The target is DUF3052 domain-containing protein.

Target sequence: MAGYSETPLFKKLGIKENFRLALINAPENFEEQLGELPLGVIVNDKSRQPLNLILFFTKKELELNKNFPKLAKRVAPAGMLWVAWPKKASGVTTDLSFDVVQEIGLNAGMVDTKICAVDAVWSGLRFVFRLKDRARMSEL

Starting binder sequence: MDIDLSDFDPDRKASINQSPEFLEERRQEALAELQEPYLSPGERAYYELSIAAYERRREERLRAQQ

Predicted complex (target, then binder):
């Protein structure tokens, strides 16, 4: 069975030891879906420290447009912002699609680098800062 | 339940202000993702199209630096 095991969701998302995460609008059972997280991971910490990873669930373009820039400001230079939206075939009402999500992230100054199915309902797209911005942010 | 890529233009994302080094890093990351088991057809297409676009853009950037 080696090589055919489904990669755990936390690995697909890039969650590592000591990561500081925010899960926003997550489905009720989502933390159960993540399973056992690496040592030292902090979920939804109330501190203002930069986050290694944000996972933002949304169904509405207006909500994503409004929140993406604000959430990006909470992400560490080497961190990532995942947007999750309903798959077309899921039957969940949404005005989001891959191209809309991608455009919003690109316009906000981040770039998509990874895609995965979060589950049967949700698609996920990962955004990171552009190389030039990361270098500048790290000097501050 | 696959990702709908009908409107995906991978050259668009590859064209935004990216260095040859960044494009190569992204290309290598996408190649590694293609080795993961259980990729859907849509996930596979995202990476394959991205790789091709990263390669085209990197070649353009290196040529422009000459």
């Amino acid at each position: 069975m080696a090589g055919y095991s489904e990669t755990p969701l936390f690995k697909k998302l890039g969650i590592k030891e000591n990561f500081r995460l925010a899960l926003i609008n997550a489905p009720e059972n989502f933390e159960e879906q993540l399973g056992e997280l690496p040592l030292g991971v902090i979920v939804n910490d109330k501190s203002r420290q930069p986050l290694n990873l944000i996972l933002f669930f949304t169904k509405k373009e207006l909500e994503l447009n409004k929140n993406f820039p604000k959430l990006a400001k909470r992400v560490a230079p080497a961190g990532m912002l995942w947007v999750a939206w309903p798959k077309k075939a899921s039957g969940v009402t949404t005005d989001l699609s891959f191209d809309v999500v991608q455009e919003i992230g690109l316009n906000a100054g981040m770039v998509d680098t990874k895609i995965c199915a979060v589950d049967a309902v949700w698609s996920g797209l990962r955004f990171v800062f552009r190389l030039k911005d990361r270098a500048r942010m790290s000097e501050l | 339940m696959d990702i709908d890529l009908s409107d995906f233009d991978p050259d668009r994302k590859a064209s935004i202000n990216q260095s040859p080094e960044f494009l190569e890093e992204r290309r290598q990351e996408a190649l590694a993702e293609l080795q993961e088991p259980y990729l859907s057809p849509g996930e596979r297409a995202y990476y394959e199209l991205s790789i091709a676009a990263y390669e085209r853009r990197r070649e353009e950037r290196l040529r422009a630096q000459q």

All structures and binding effects described here are computed predictions; none has been measured.

## Mutant 1: Y46L

Q: Does Y46L, in the binder's third helix, favour or disfavour predicted binding?

A: It strongly disfavours it. Tyr46 lies against the target's Phe98, Thr113, Lys114, Ile115 and Leu125, all in strands, and hydrogen-bonds to Asp112. Leucine reaches only Phe98 and Ile115. The binder shifts, losing its salt bridges to the target's Asp112 and Lys114. Hydrophobicity alone seems a poor replacement for a broad ring with a polar tip.

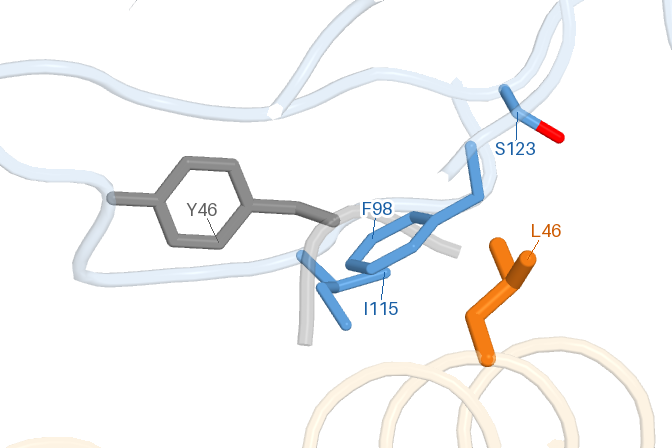
Y46L near the target's Phe98, Ile115 and Ser123, with the old binder overlaid on the new pose (old side chain gray, new one orange, target residues blue). Each close-up shows one of several predicted models, with close polar atoms joined by dashes; the text goes by what most predictions agree on, which may be fewer bonds.

## Mutant 2: E43V

Q: Up, down or flat: how does E43V, also in the third helix, affect predicted binding?

A: Down. Glu43 rests against the target's Ile115 and Cys116 and hydrogen-bonds to the backbone of Ala117. Valine keeps only the Ile115 contact. Its short side chain cannot accept a hydrogen bond, which probably explains the decline.

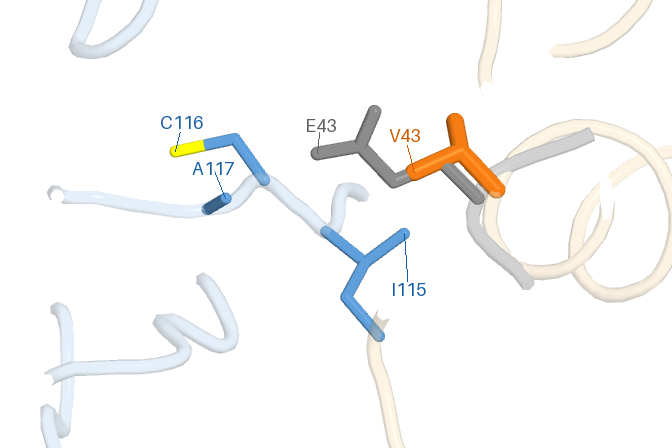
E43V beside the target's Ile115, Cys116 and Ala117.

## Mutant 3: F8Q

Q: Gain, loss or no change from F8Q, in the binder's opening loop?

A: A predicted loss. Phe8 sits against the target's Phe98 and Gln102. With glutamine, the binder adopts a different pose in which this residue merely grazes the target's Lys73. A flexible amide apparently cannot replace the ring packing that helps position the loop.

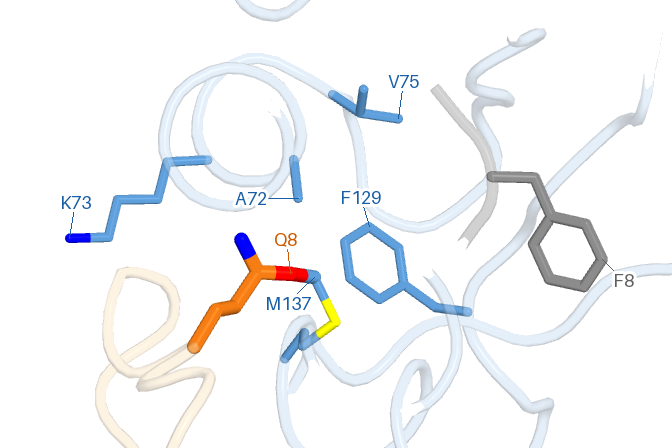
F8Q with the old binder overlaid on the new pose, showing the target's Ala72, Lys73, Val75, Phe129 and Met137.

## Mutant 4: E36D

Q: Is E36D, in the loop between the binder's second and third helices, an upgrade?

A: No, more of a sidegrade in the prediction. Glu36 hydrogen-bonds to the target's Thr7, while the shorter aspartate makes no lasting contact. That bond seems dispensable, perhaps because water can satisfy the same polar groups.

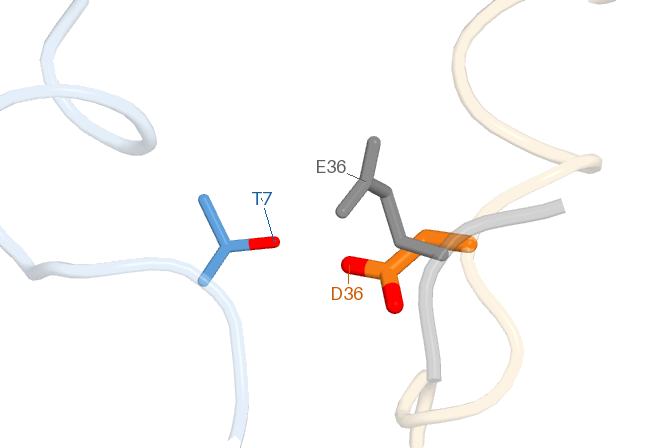
E36D near the target's Thr7.

## Mutant 5: Y47A

Q: Does Y47A, in the third helix, favour or disfavour predicted binding?

A: It does neither to any clear degree. Tyr47 lies on the target's Lys114 and Ile115 and hydrogen-bonds to the Ile115 backbone, and alanine gives all this up. Elsewhere, the binder's Asp7 gains hydrogen bonds to the target's Ser97 and Asp99 backbone, and the binder's Glu25 forms a salt bridge with Arg134. These may offset the missing ring. The parent sequence retains Tyr47.

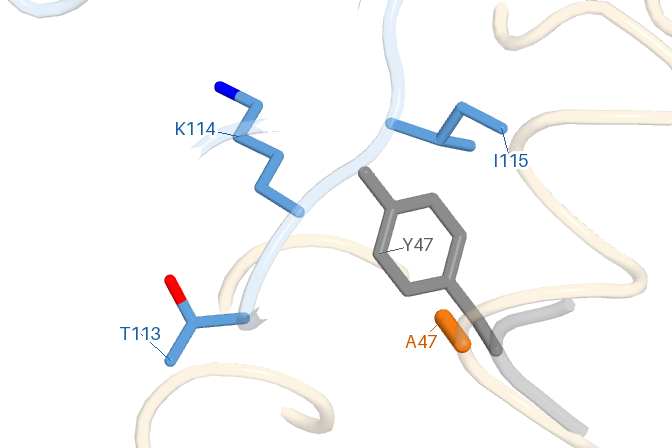
Y47A beside the target's Thr113, Lys114 and Ile115.

## Mutant 6: I16V

Q: Up, down or flat: what does I16V, in the first helix, do to predicted binding?

A: Essentially flat. Ile16 nestles against the target's Leu106. Valine, one carbon smaller, only brushes Leu106 and Arg130, while the binder's Tyr46 gains a hydrogen bond to the target's Asp112 backbone. A snug fit at position 16 appears to matter little, and the parent sequence stays unchanged.

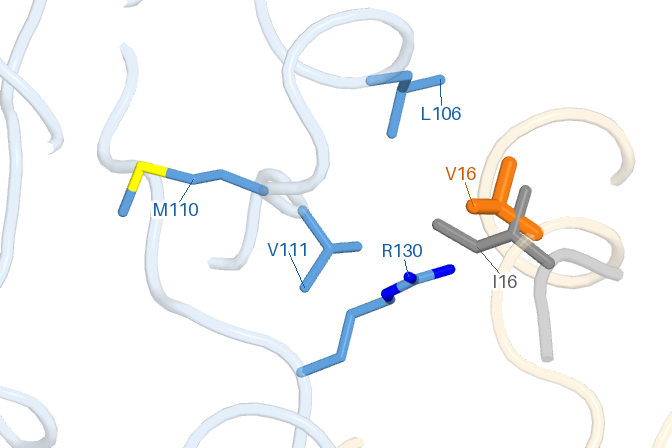
I16V near the target's Leu106, Met110, Val111 and Arg130.

## Mutant 7: Y47I

Q: Gain, loss or no change from Y47I, in the third helix?

A: A loss, by prediction. Isoleucine touches the target's Ile115 but lacks tyrosine's backbone hydrogen bond and Lys114 contact, and the binder settles into another pose. Since alanine is tolerated, missing contacts cannot be the whole explanation. A side chain branched close to the backbone may fit this helical position awkwardly.

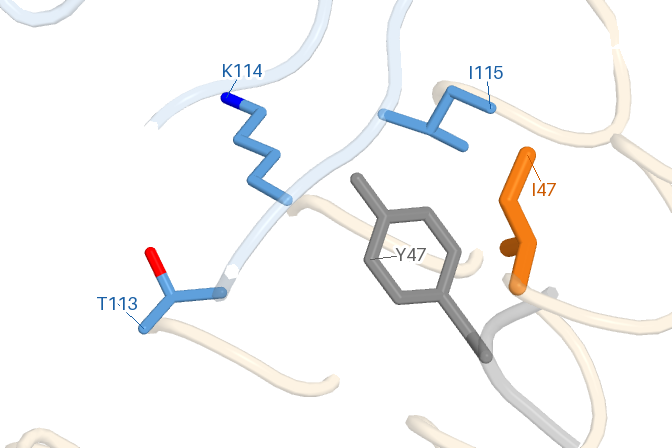
Y47I beside the target's Thr113, Lys114 and Ile115.

## Mutant 8: Y46Q

Q: Is Y46Q, in the third helix, an upgrade?

A: No, a large predicted downgrade. The mutant has no reliable modelled pose, so its contacts cannot be interpreted. Glutamine can form hydrogen bonds, but it presumably lacks the flat surface with which Tyr46 covers the target's Phe98, Ile115 and Leu125.

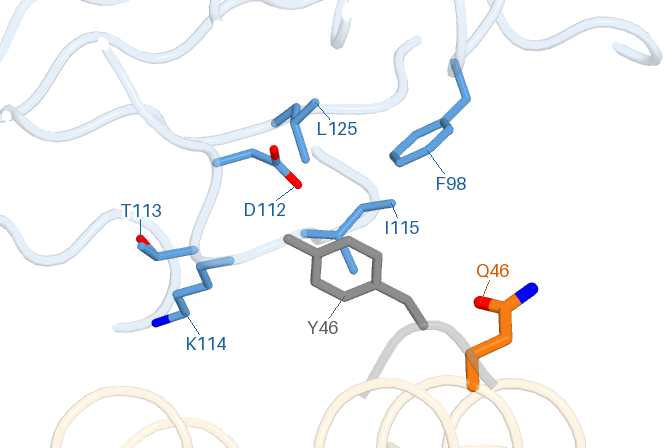
Y46Q overlaid on the earlier design's pose, with the target's Phe98, Asp112, Thr113, Lys114, Ile115 and Leu125.

## Mutant 9: F8Y

Q: Does F8Y, in the opening loop, favour or disfavour predicted binding?

A: It favours it. Tyrosine preserves phenylalanine's packing against the target's Phe98 and Gln102. Its hydroxyl has no identified partner, but the binder's Tyr46 gains hydrogen bonds to the backbone of the target's Asp112 and Thr113. The benefit may therefore be indirect, through better seating of the binder. F8Y joins the parent sequence.

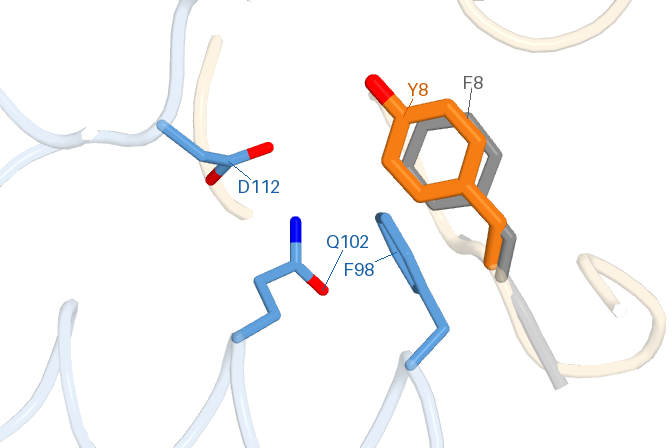
F8Y near the target's Phe98, Gln102 and Asp112.

## Mutant 10: Y47Q

Q: Up, down or flat: how does predicted binding respond to Y47Q in the third helix?

A: Sharply down from the new parent sequence. Glutamine keeps the hydrogen bond to the target's Ile115 backbone but loses the packing on Lys114 and Ile115. The binder's Met1, Ile16 and Phe22 also lose contact with the target's Ala89, Arg130 and Leu131, respectively. Given alanine's tolerance in the earlier parent sequence, this wider loosening may matter more than the absent ring.

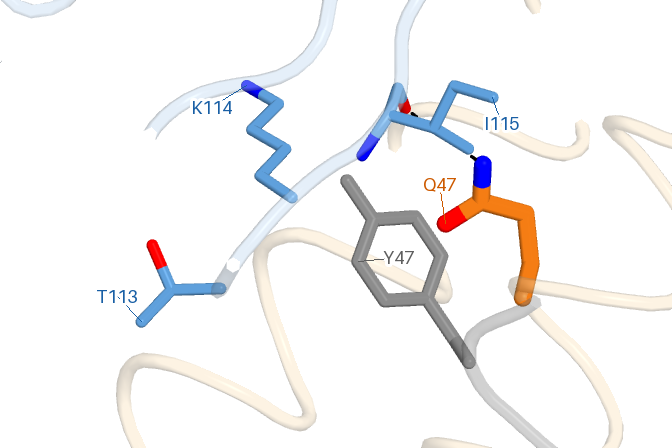
Y47Q beside the target's Thr113, Lys114 and Ile115.

## Mutant 11: E33D

Q: Gain, loss or no change from E33D, in the second helix?

A: A computed loss. Both acids touch the target's Lys114 and form a salt bridge with it, so local contacts do not explain the result. The binder's Met1 does lose its backbone hydrogen bond to the target's Lys87. Aspartate's shorter reach or lower helix propensity could be responsible.

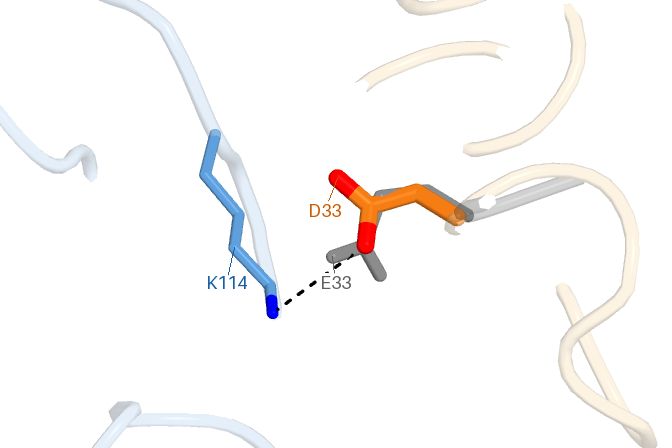
E33D beside the target's Lys114.

## Mutant 12: E43K

Q: Is E43K, in the third helix, an upgrade?

A: No, it is predicted to be a severe downgrade. Lysine still touches the target's Ile115 but, like valine, loses the hydrogen bond to the Ala117 backbone. The binder's Ile3 gains contact with the target's Phe98, while Met1 lets go of the target's Lys87 and Ala89, and Tyr38 of its Glu6. Position 43 seems to need an acceptor, and a positive charge near the target's Lys114 may add a penalty.

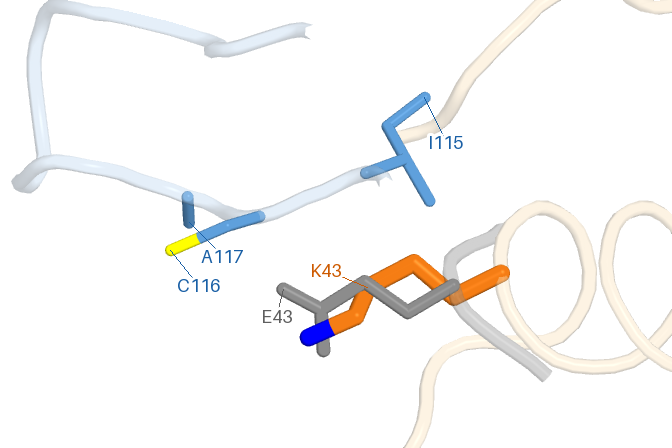
E43K beside the target's Ile115, Cys116 and Ala117.

## Mutant 13: R26Q

Q: Does R26Q, in the second helix, favour or disfavour predicted binding?

A: It disfavours it. Arg26 rests on the target's Thr113, close to the like-charged Arg134. Glutamine removes that potential repulsion and hydrogen-bonds to the target's Lys114. However, the pose shifts, and the binder's Met1, Asp7 and Ile16 lose packing contacts. Arginine's long side chain probably contributes more than its charge costs.

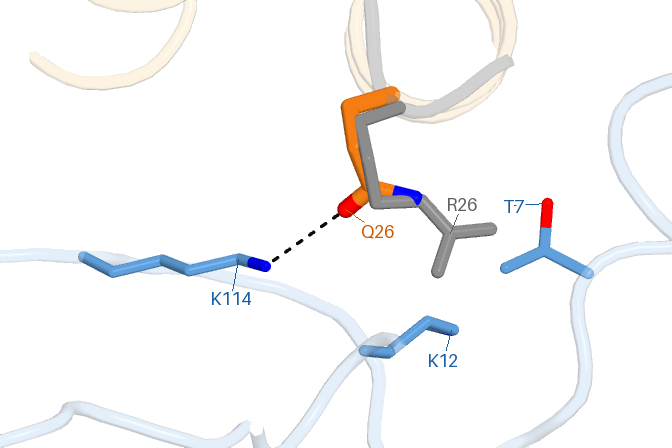
R26Q with the old binder overlaid on the new pose, showing the target's Thr7, Lys12 and Lys114.

## Mutant 14: D4N

Q: Up, down or flat: where does D4N, in the opening loop, take predicted binding?

A: Down. Asp4 forms a salt bridge with the target's Lys88, whereas the similarly sized but neutral asparagine only skims Phe98. The binder's Met1 loses its hold on the target's Lys87 and Ala89, and Tyr46 loses its hydrogen bond to the target's Thr113 backbone. The charge pair likely tethers the binder's N-terminus.

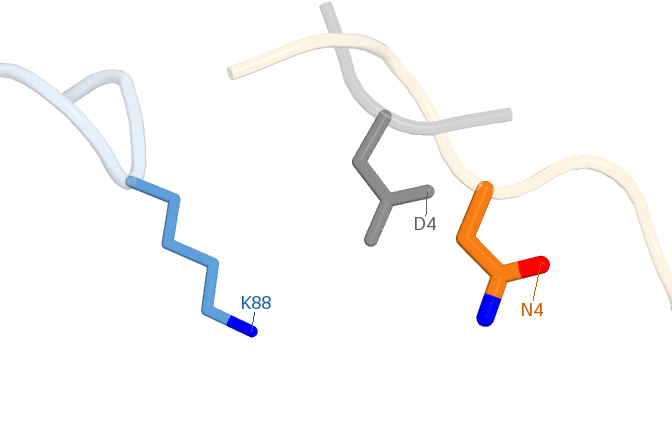
D4N near the target's Lys88.

## Mutant 15: Y46F

Q: Gain, loss or no change from Y46F, in the third helix?

A: A predicted loss, though milder than those from leucine or glutamine. Phenylalanine packs against the same target residues as tyrosine but loses the hydrogen bonds to Asp112 and Thr113. The binder's Tyr47 also stops packing against the target's Ile115. Only the hydroxyl is removed, so the series suggests that both ring and hydroxyl contribute.

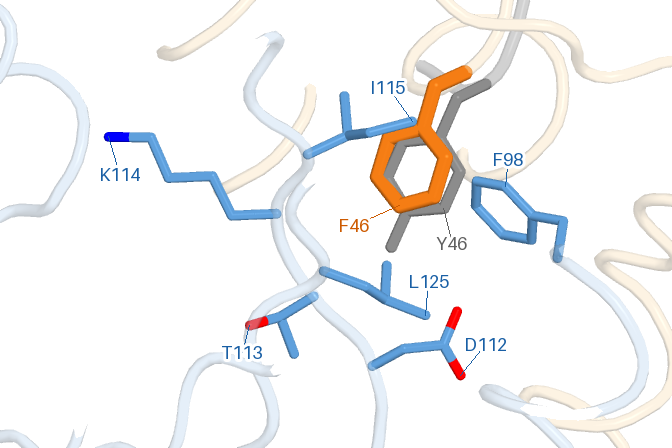
Y46F among the target's Phe98, Asp112, Thr113, Lys114, Ile115 and Leu125.

## Mutant 16: R61L

Q: Is R61L, late in the third helix, an upgrade?

A: Yes, a large predicted upgrade. Neither arginine nor leucine makes a persistent contact with the target, so the contacts offer no explanation. Leucine suits helices and removes a positive charge from an arginine-rich stretch, which might stabilise the binder's own fold. R61L joins F8Y in the parent sequence.

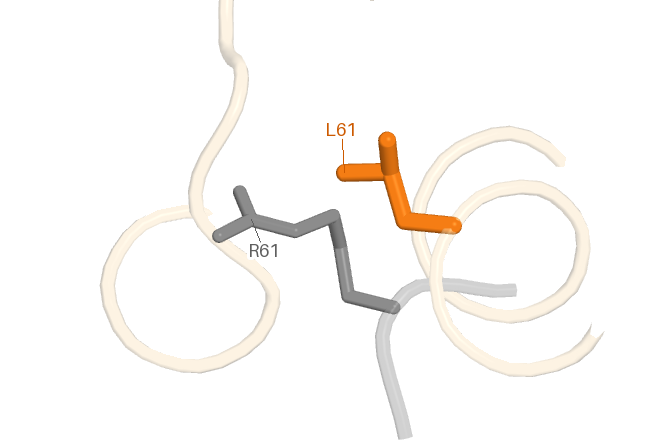
R61L, with no target residue close enough to be drawn.

## Mutant 17: Y46E

Q: Does Y46E, in the third helix, favour or disfavour predicted binding?

A: It heavily disfavours it. Of tyrosine's packing and hydrogen bonds, glutamate retains only contact with the target's Ile115. The pose shifts: the binder's Asp7 pairs with the target's Lys88, while the binder's Leu5 leaves Phe98. Losing the ring probably does much of the damage, and an acid is also ill suited to a largely nonpolar patch bordered by the target's Asp112.

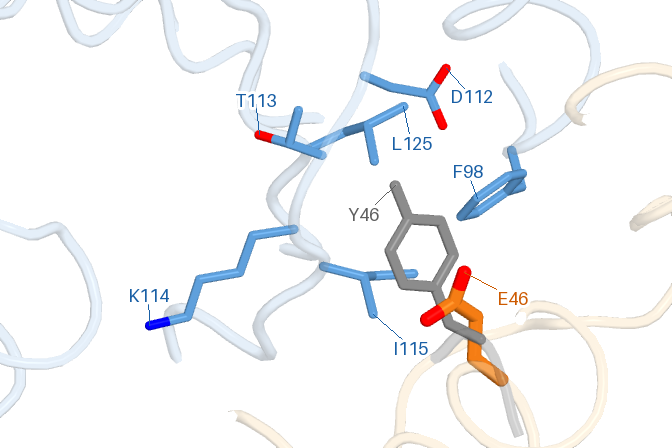
Y46E with the target's Phe98, Asp112, Thr113, Lys114, Ile115 and Leu125.

## What the predictions favour

The best design carries F8Y and R61L. It is predicted to bind much better than the starting binder, with a confidently modelled interface.

Final binder sequence: MDIDLSDYDPDRKASINQSPEFLEERRQEALAELQEPYLSPGERAYYELSIAAYERRREELLRAQQ

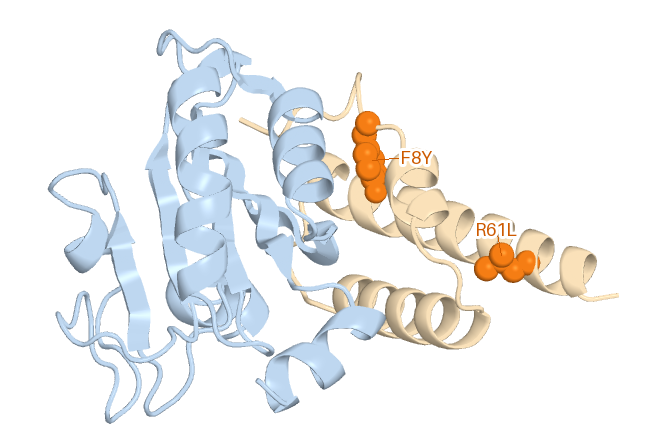
The final complex, with the target pale blue, the binder pale orange and the F8Y and R61L side chains as orange spheres.

The predictions favour a binder that covers the target's Phe98 and the strand from Asp112 to Ala117. Binder position 46 prefers tyrosine, whose ring packs broadly while its hydroxyl bonds to the strand. Position 8 also prefers an aromatic ring against the target's Phe98 and Gln102, with tyrosine ahead of phenylalanine.

Around these, the favoured binder residues are Glu43 at the target's Ala117 backbone, Asp4 opposite Lys88, Glu33 opposite Lys114 and Arg26 against Thr113. Leucine is preferred to arginine at binder position 61, away from the interface. Positions 16 and 36 tolerate slightly shorter side chains, and position 47 accepts alanine in the starting sequence but fares poorly with isoleucine or glutamine.

The predictions argue against removing the ring at binder position 8 or 46, neutralising Asp4, shortening Glu33, putting valine or lysine at 43, and trading Arg26 for glutamine to relieve an apparent charge clash.